# Designing a minibinder against an Emticicia PAS domain-containing protein

The target is a PAS domain-containing protein from Emticicia.

Target sequence: MFNLPLFSREDSQSKPVFAPLLCWDIASINMSQRLEVHQDMTELDELTVLNQWQPDSDYKSYLMENYALIITDVSKEIVWASRAFVAMTGYEKCEIIGKKPTFLQGKRTHKPTRELINDRLSKFEPLKARILNYRKNGETYWCGLSIAPLRNQDNIVTHFIAIEKEVN

Starting binder: MRKLSKEELIELFAKAAREYAAENKGAKLLEAAYQVYQAVLDISKDYVTDEELEDAYEELFNHEGGEEYLKELLQ

Backbone model:
């Protein structure tokens, strides 16, 4: 009596190996990006626990979608930045931590837009805006940003989170 | 595709300000300024530099009493 599974094994293992190798090439290109995103998500979870932030949006899903994220304290000094933010701006993390995100603005940045952002943050109000930023190399880029206050379990604003993506 | 002149760009800002104000009476000044700027950016981005855009905005709204003009349009 012949065993049909043995013939199916060759079909499933030897020929699909070529097709899985093509998928493996795509997966291996993305693997270092996935590791960086996982690291960023772990760091964000640690900050969430440390600061007792209320659950709000799934900010980790934005990390998976290649959004750049930063977190500031209430003085607007950056305390954390995602690896996508480092890549987008060209600044290293050690150059970013402790600075206010306004260091990305420059001569061509629309002044009323800067004032609008400052006004809304002083009131602890969320906002969405497009603003012209400068990379470390001096290149301008249009940044679509969404900023919201982060509140602890006592409903006190302790930080701000900004979700950012280059647009155009 | 042609470049926009400075005068054409200023006209675009003036037009956008009137159109925004007609639809948004009572809007806050900073919000109006932001929205007008973004509307002109969307129309003009392929025809002007970011510097030309900012310069035209400043000339209309800072040079000729445009801040008061925008406030009056919004009332």
């Amino acid at each position: 009596m012949f065993n049909l599974p043995l013939f199916s094994r060759e079909d499933s293992q030897s020929k699909p190996v070529f097709a899985p190798l093509l998928c493996w090439d795509i997966a291996s290109i993305n693997m270092s990006q996935r590791l960086e995103v996982h690291q960023d998500m772990t760091e964000l979870d640690e900050l969430t626990v440390l600061n007792q932030w209320q659950p709000d949006s799934d900010y980790k899903s934005y990390l998976m979608e290649n959004y750049a994220l930063i977190i500031t304290d209430v003085s607007k000094e950056i305390v954390w930045a995602s690896r996508a933010f480092v890549a987008m701006t060209g600044y290293e993390k050690c150059e970013i931590i402790g600075k206010k995100p306004t260091f990305l603005q420059g001569k061509r940045t629309h002044k009323p837009t800067r004032e609008l952002i400052n006004d809304r943050l002083s009131k602890f109000e969320p906002l969405k805006a497009r603003i012209l930023n400068y990379r470390k190399n001096g290149e301008t880029y249009w940044c679509g940003l969404s900023i919201a206050p982060l509140r602890n379990q006592d409903n006190i604003v302790t930080h701000f989170i900004a979700i950012e993506k280059e647009v155009n | 595709m042609r470049k926009l002149s400075k005068e054409e760009l200023i006209e675009l800002f003036a037009k956008a300000a009137r159109e925004y104000a007609a639809e948004n009476k009572g809007a806050k000044l900073l919000e109006a300024a932001y929205q007008v700027y973004q509307a002109v950016l969307d129309i003009s981005k392929d025809y002007v530099t970011d510097e030309e855009l900012e310069d035209a905005y400043e000339e209309l709204f800072n040079h000729e009493g445009g801040e008061e003009y925008l406030k009056e349009l919004l009332q």

All structures here are computed rather than measured, so every effect on binding is a prediction.

## Trial 1: Glu51Gln

Replacing binder Glu51 with glutamine makes predicted binding weaker. In the starting design, our baseline, this helix 3 glutamate lies against the target's loop residue Arg108 and forms a salt bridge with it. Glutamine has nearly the same shape but no charge, so losing that attraction is a plausible cause. The variant cannot be placed reliably on the target, which leaves its contacts unknown.

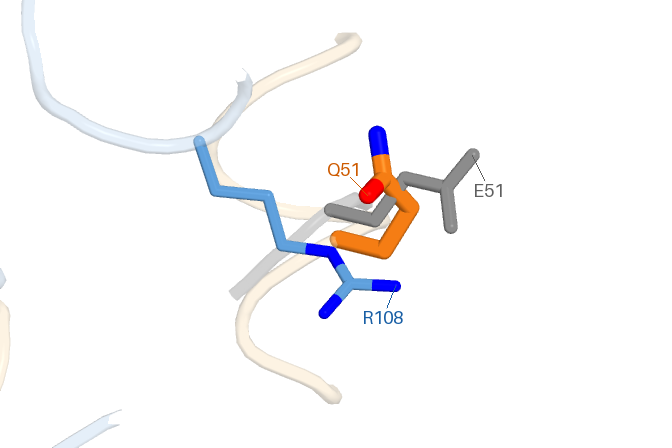
Glu51Gln overlaid on the baseline pose near target Arg108, with the old side chain in gray, the new one in orange and target residues in blue. Dashes in these pictures mark polar contacts in a single prediction; the text follows the consensus of the predictions, so the two can differ.

## Trial 2: Tyr37Thr

With Tyr37Thr, the modelled interaction gets weaker. Tyr37, on binder helix 2, rests against His110 in a target loop. Threonine is much shorter and branches close to the backbone, so it probably cannot reproduce that contact, though the modelled complex is too uncertain to confirm this.

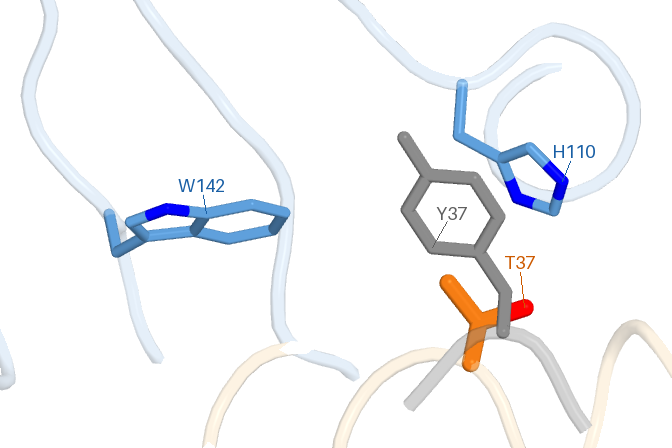
Tyr37Thr overlaid on the baseline pose, with target His110 and Trp142.

## Trial 3: Tyr37Leu

Tyr37Leu gives weaker predicted binding than the baseline. Leucine offers more hydrophobic bulk than threonine, but has neither tyrosine's flat ring nor its hydroxyl. No dependable binding arrangement emerges. My inference is that a greasy side chain alone is not enough beside target His110.

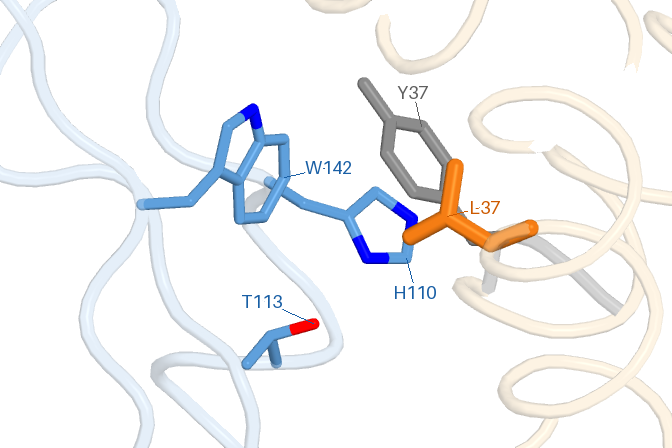
Tyr37Leu overlaid on the baseline pose, with target His110, Thr113 and Trp142.

## Trial 4: Tyr57Leu

When Tyr57 becomes leucine, predicted binding is weaker. This helix 3 tyrosine touches both His110 and Pro112 of the target, and aromatic rings often sit well against histidine and proline. Leucine may lack the reach or polarity to stand in, but the variant's position on the target is unresolved.

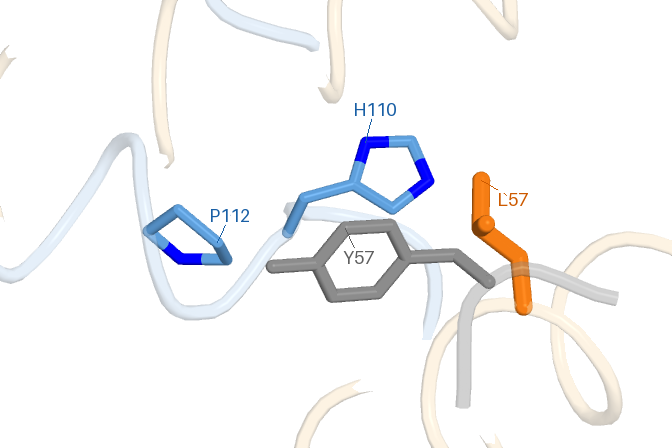
Tyr57Leu beside target His110 and Pro112.

## Trial 5: Ala33Asp

Ala33Asp weakens the modelled interaction. The small methyl group of Ala33, on binder helix 2, nestles against Pro112 in a target helix. Aspartate would bring extra bulk and a charge to a nonpolar ring that cannot hydrogen bond with it. That is a likely explanation, although there is no trustworthy complex to inspect.

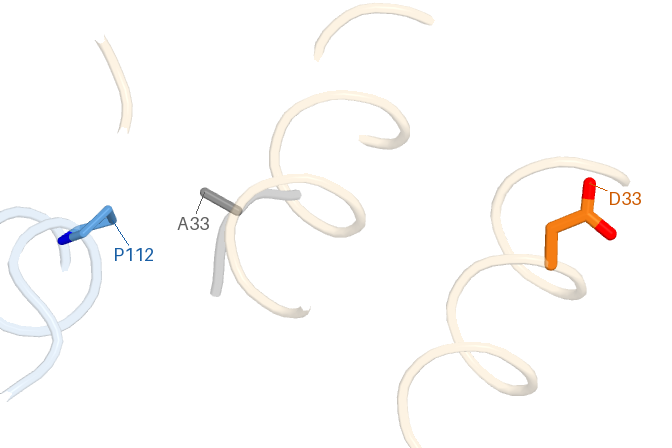
Ala33Asp overlaid on the baseline pose next to target Pro112.

## Trial 6: Tyr37Phe

Predicted binding is weaker with Tyr37Phe, and the binder's placement becomes uncertain. Phenylalanine keeps the ring that lies against target His110 and removes only the hydroxyl. This suggests the hydroxyl matters, but the baseline shows no hydrogen bond from it to the target, so the contacts don't explain why.

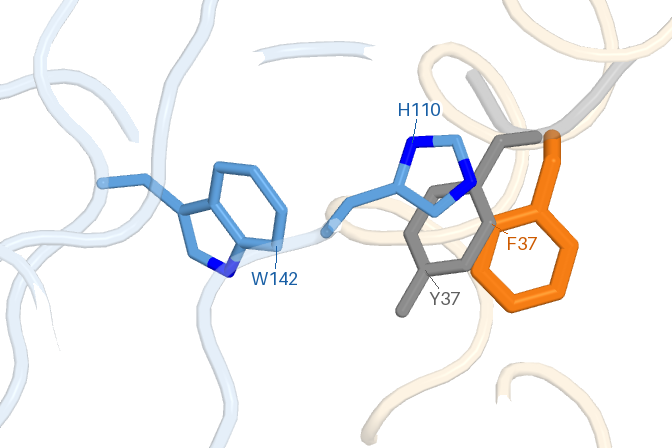
Tyr37Phe overlaid on the baseline pose, with target His110 and Trp142.

## Trial 7: Glu51Asp

Shortening Glu51 to aspartate leaves the modelled interaction weaker, with no reliable docking geometry. The negative charge remains, but it sits one carbon closer to the backbone. Taken with the glutamine result, this suggests that pairing with target Arg108 depends on both charge and reach.

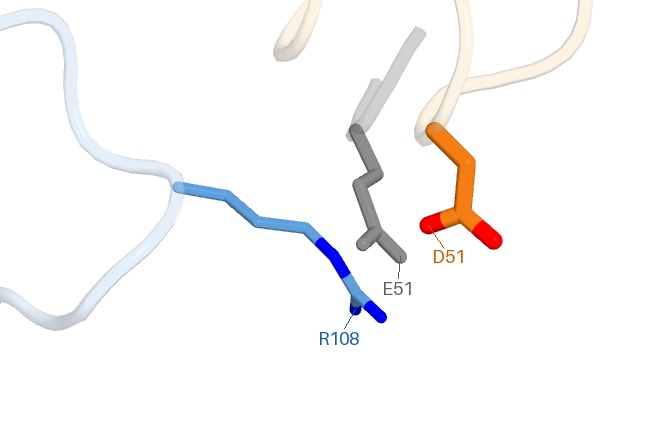
Glu51Asp overlaid on the baseline pose near target Arg108.

## Trial 8: Tyr37Asn

For Tyr37Asn, predicted binding is weaker. Asparagine can form hydrogen bonds, but it is short and has no ring to lay against target His110. The variant's contacts cannot be established. Since threonine, leucine and phenylalanine also fall short, the position seems to favor tyrosine's combination of a ring and a polar tip.

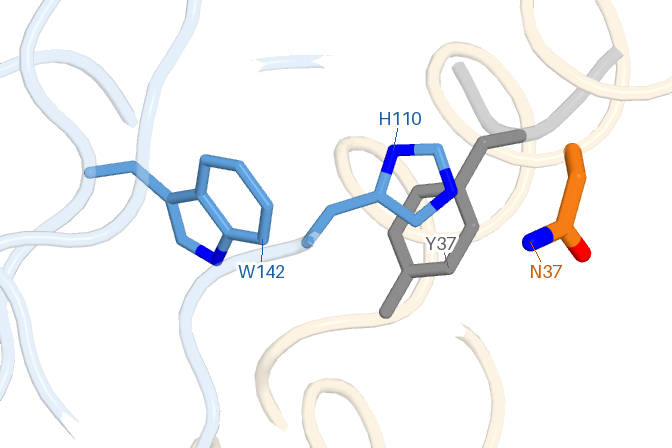
Tyr37Asn overlaid on the baseline pose, with target His110 and Trp142.

## Trial 9: Ser44Thr

Ser44Thr makes predicted binding stronger and joins the baseline. The replacement adds a methyl group on binder helix 2 while keeping a hydroxyl. Neither residue touches the target consistently, so interface contacts don't account for the gain. An effect on the binder's own packing is possible, but speculative.

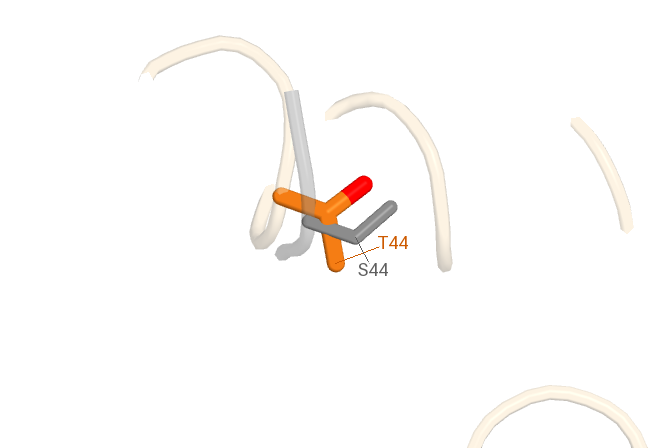
Ser44Thr, with no target residue close enough to draw.

## Trial 10: Ala27Gly

Against the baseline carrying Thr44, Ala27Gly gives a weaker modelled interaction. Position 27 lies in the binder loop before helix 2, and neither version makes a lasting target contact. Glycine allows more backbone freedom and might loosen that loop, though the contacts themselves offer no explanation.

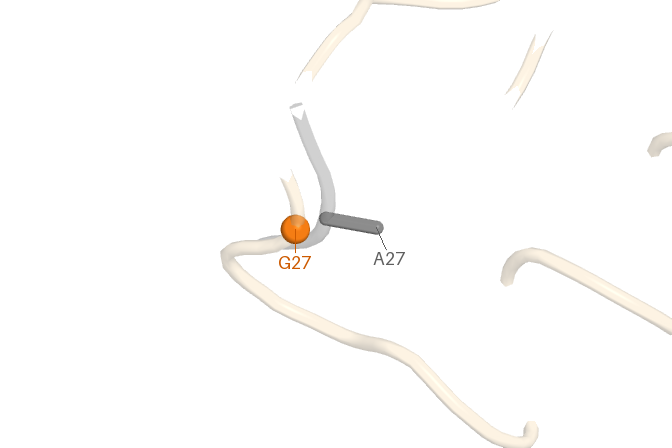
Ala27Gly, with no target residue near enough to appear.

## Trial 11: Ala33Lys

With Ala33Lys, predicted binding is much weaker. A long, positively charged side chain replaces the methyl group against target Pro112, and the binder no longer has a well-defined position. Aspartate and lysine carry opposite charges and both do worse than alanine, which points to a site that prefers something small and nonpolar.

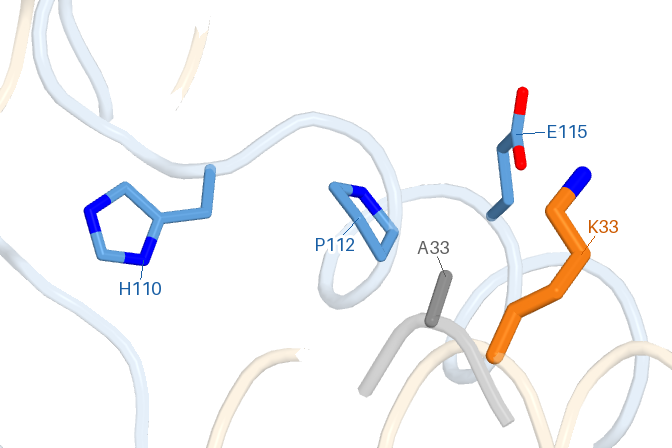
Ala33Lys with target His110, Pro112 and Glu115.

## Trial 12: Glu58Ala

The modelled interaction gets much weaker with Glu58Ala. Glu58, on binder helix 3, only grazes target Lys111, and the alanine variant yields no convincing complex. Such a marginal contact doesn't explain so large a loss. Longer-range attraction to the lysine and the nearby Arg108 may contribute, as opposite charges need not touch to interact.

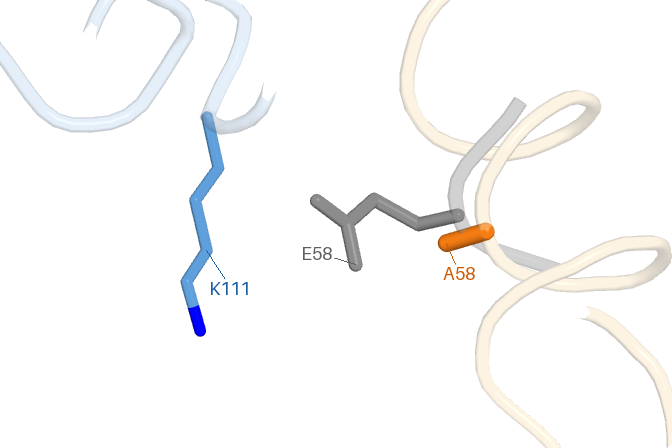
Glu58Ala near target Lys111.

## Trial 13: Glu54Leu

Changing Glu54 to leucine strengthens predicted binding, and the replacement is carried forward. The helix 3 glutamate lies against target Arg108 without forming a salt bridge. Leucine keeps that contact and also reaches His110, while a hydrogen bond from binder Asp50 to target Thr140 disappears.

The added packing apparently outweighs that loss. Arginine has a hydrocarbon stem as well as a charged tip, so a nonpolar neighbor can suit it.

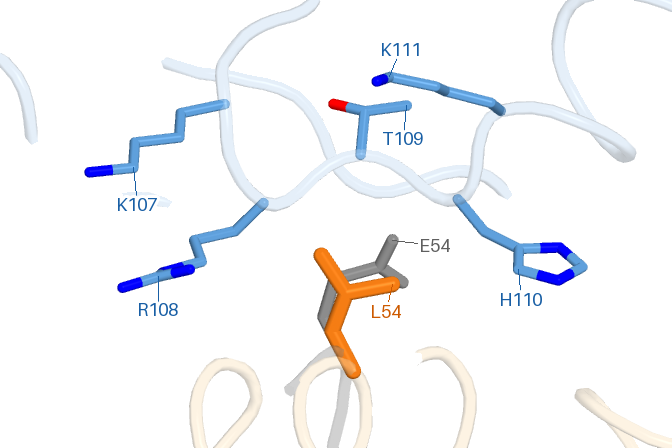
Glu54Leu beside target Lys107, Arg108, Thr109, His110 and Lys111.

## Trial 14: Lys28Asp

Predicted binding is stronger with Lys28Asp, which enters the baseline alongside Thr44 and Leu54. Lys28, in the binder loop before helix 2, puts a positive charge close to target Lys123. Aspartate removes that pairing of like charges and forms a salt bridge with Arg120 on a target helix. Both effects probably help, and this trial cannot separate them.

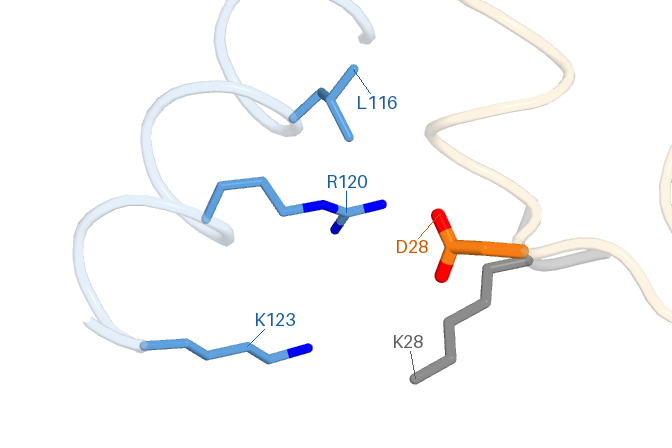
Lys28Asp with target Leu116, Arg120 and Lys123.

## Trial 15: Ala33Lys

On the updated baseline, Ala33Lys makes predicted binding much weaker. This time the contacts can be read. Where alanine sits snugly against target Pro112, lysine only brushes Pro112 and Glu115. Binder Leu30 also loses its packing against target Pro112, Glu115 and Leu116. The likely reading is that a larger residue at 33 holds this end of helix 2 away from the target, disturbing its neighbor too.

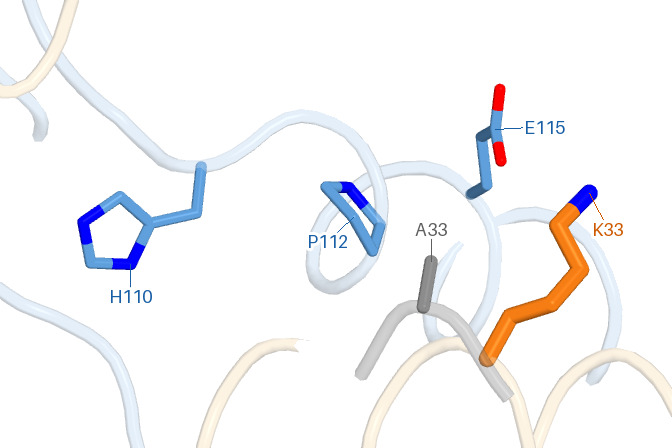
Ala33Lys on the updated baseline, with target His110, Pro112 and Glu115.

## Trial 16: Leu30Ile

Swapping Leu30 for isoleucine weakens the modelled interaction. From binder helix 2, leucine covers Pro112, Glu115, Leu116 and Asp119 along a target helix. Isoleucine retains Glu115 and Leu116 but loses Pro112 and Asp119. The side chains are isomers, so shape is the probable issue: isoleucine branches nearer the backbone and spans this patch less well.

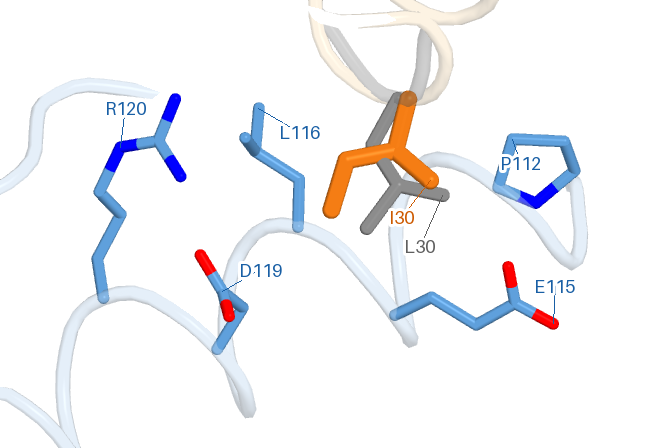
Leu30Ile with target Pro112, Glu115, Leu116, Asp119 and Arg120.

## Trial 17: Leu30Val

Leu30Val leaves predicted binding much weaker. Valine branches early, like isoleucine, and is a carbon smaller. The complex is too uncertain for its contacts to be assigned, but the greater loss fits the idea that the patch around target Leu116 needs leucine's shape and reach.

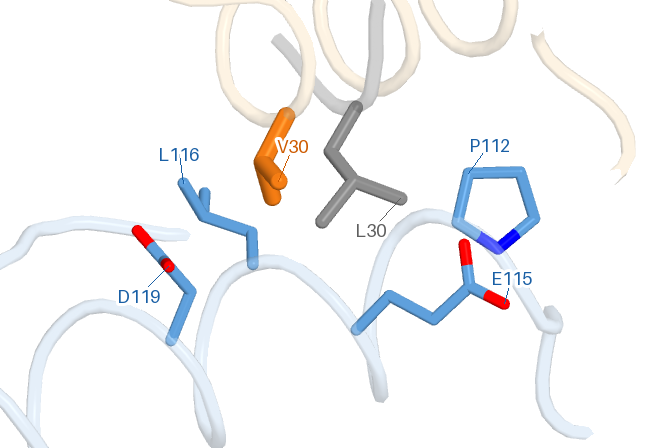
Leu30Val with target Pro112, Glu115, Leu116 and Asp119.

## Trial 18: Lys45Leu

With Lys45Leu, the modelled interaction is weaker. Lys45, in the binder loop after helix 2, hydrogen bonds to the backbone of target Asn168. Leucine touches Asn168, but its side chain cannot make that bond, and binder Asp50 also stops packing against target Trp142. Either loss could contribute, and Lys45 stays.

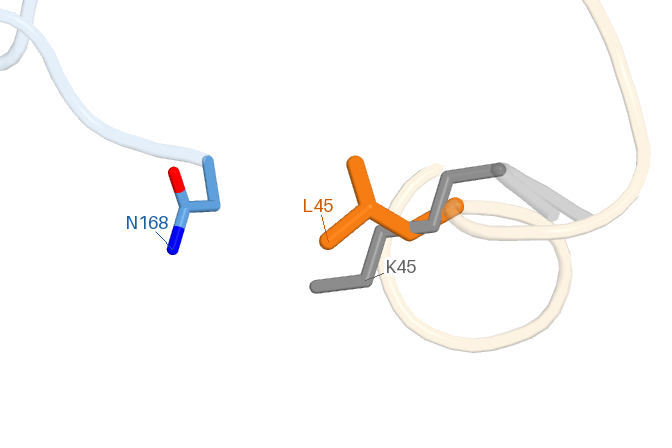
Lys45Leu next to target Asn168.

## The resulting design

The best design carries Ser44Thr, Glu54Leu and Lys28Asp. Its predicted binding is much stronger than that of the starting binder, and its interface is modelled with confidence.

Final binder: MRKLSKEELIELFAKAAREYAAENKGADLLEAAYQVYQAVLDITKDYVTDEELLDAYEELFNHEGGEEYLKELLQ

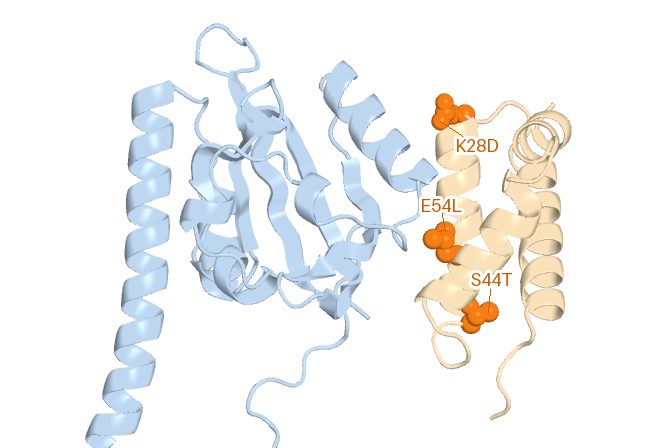
The final complex, with the target in pale blue, the binder in pale orange and the side chains that differ from the start as orange spheres.

## What this target wants from a binder

Along the target helix from Pro112 to Arg120, the predictions favor leucine at binder position 30, a small alanine at 33, and acidic residues facing Arg120, supplied by Asp28 and Glu31. Around the target's Arg108 and His110, they favor tyrosines at binder positions 37 and 57, leucine at 54 and glutamate at 51, although Glu51 only packs against Arg108 in the final model. They also favor Lys45 for its bond to the target's Asn168 backbone, and Ala27, Thr44 and Glu58 for less clear reasons.

Other parts of the final interface are untested by replacement. Binder Tyr34 lies against target Thr113, Leu116 and Ala129 and bonds to the Arg130 backbone. Binder Gln38 and Asp42 give Arg130 polar and acidic partners, Leu41 contacts target Trp142, and Asp50 engages target Leu132 and Trp142.

The predictions argue against bulky or charged residues at 33, early-branching side chains at 30, a positive charge at 28, and trimming or neutralizing the glutamates at 51 and 58. Even conservative replacements, such as phenylalanine at 37, can weaken predicted binding here.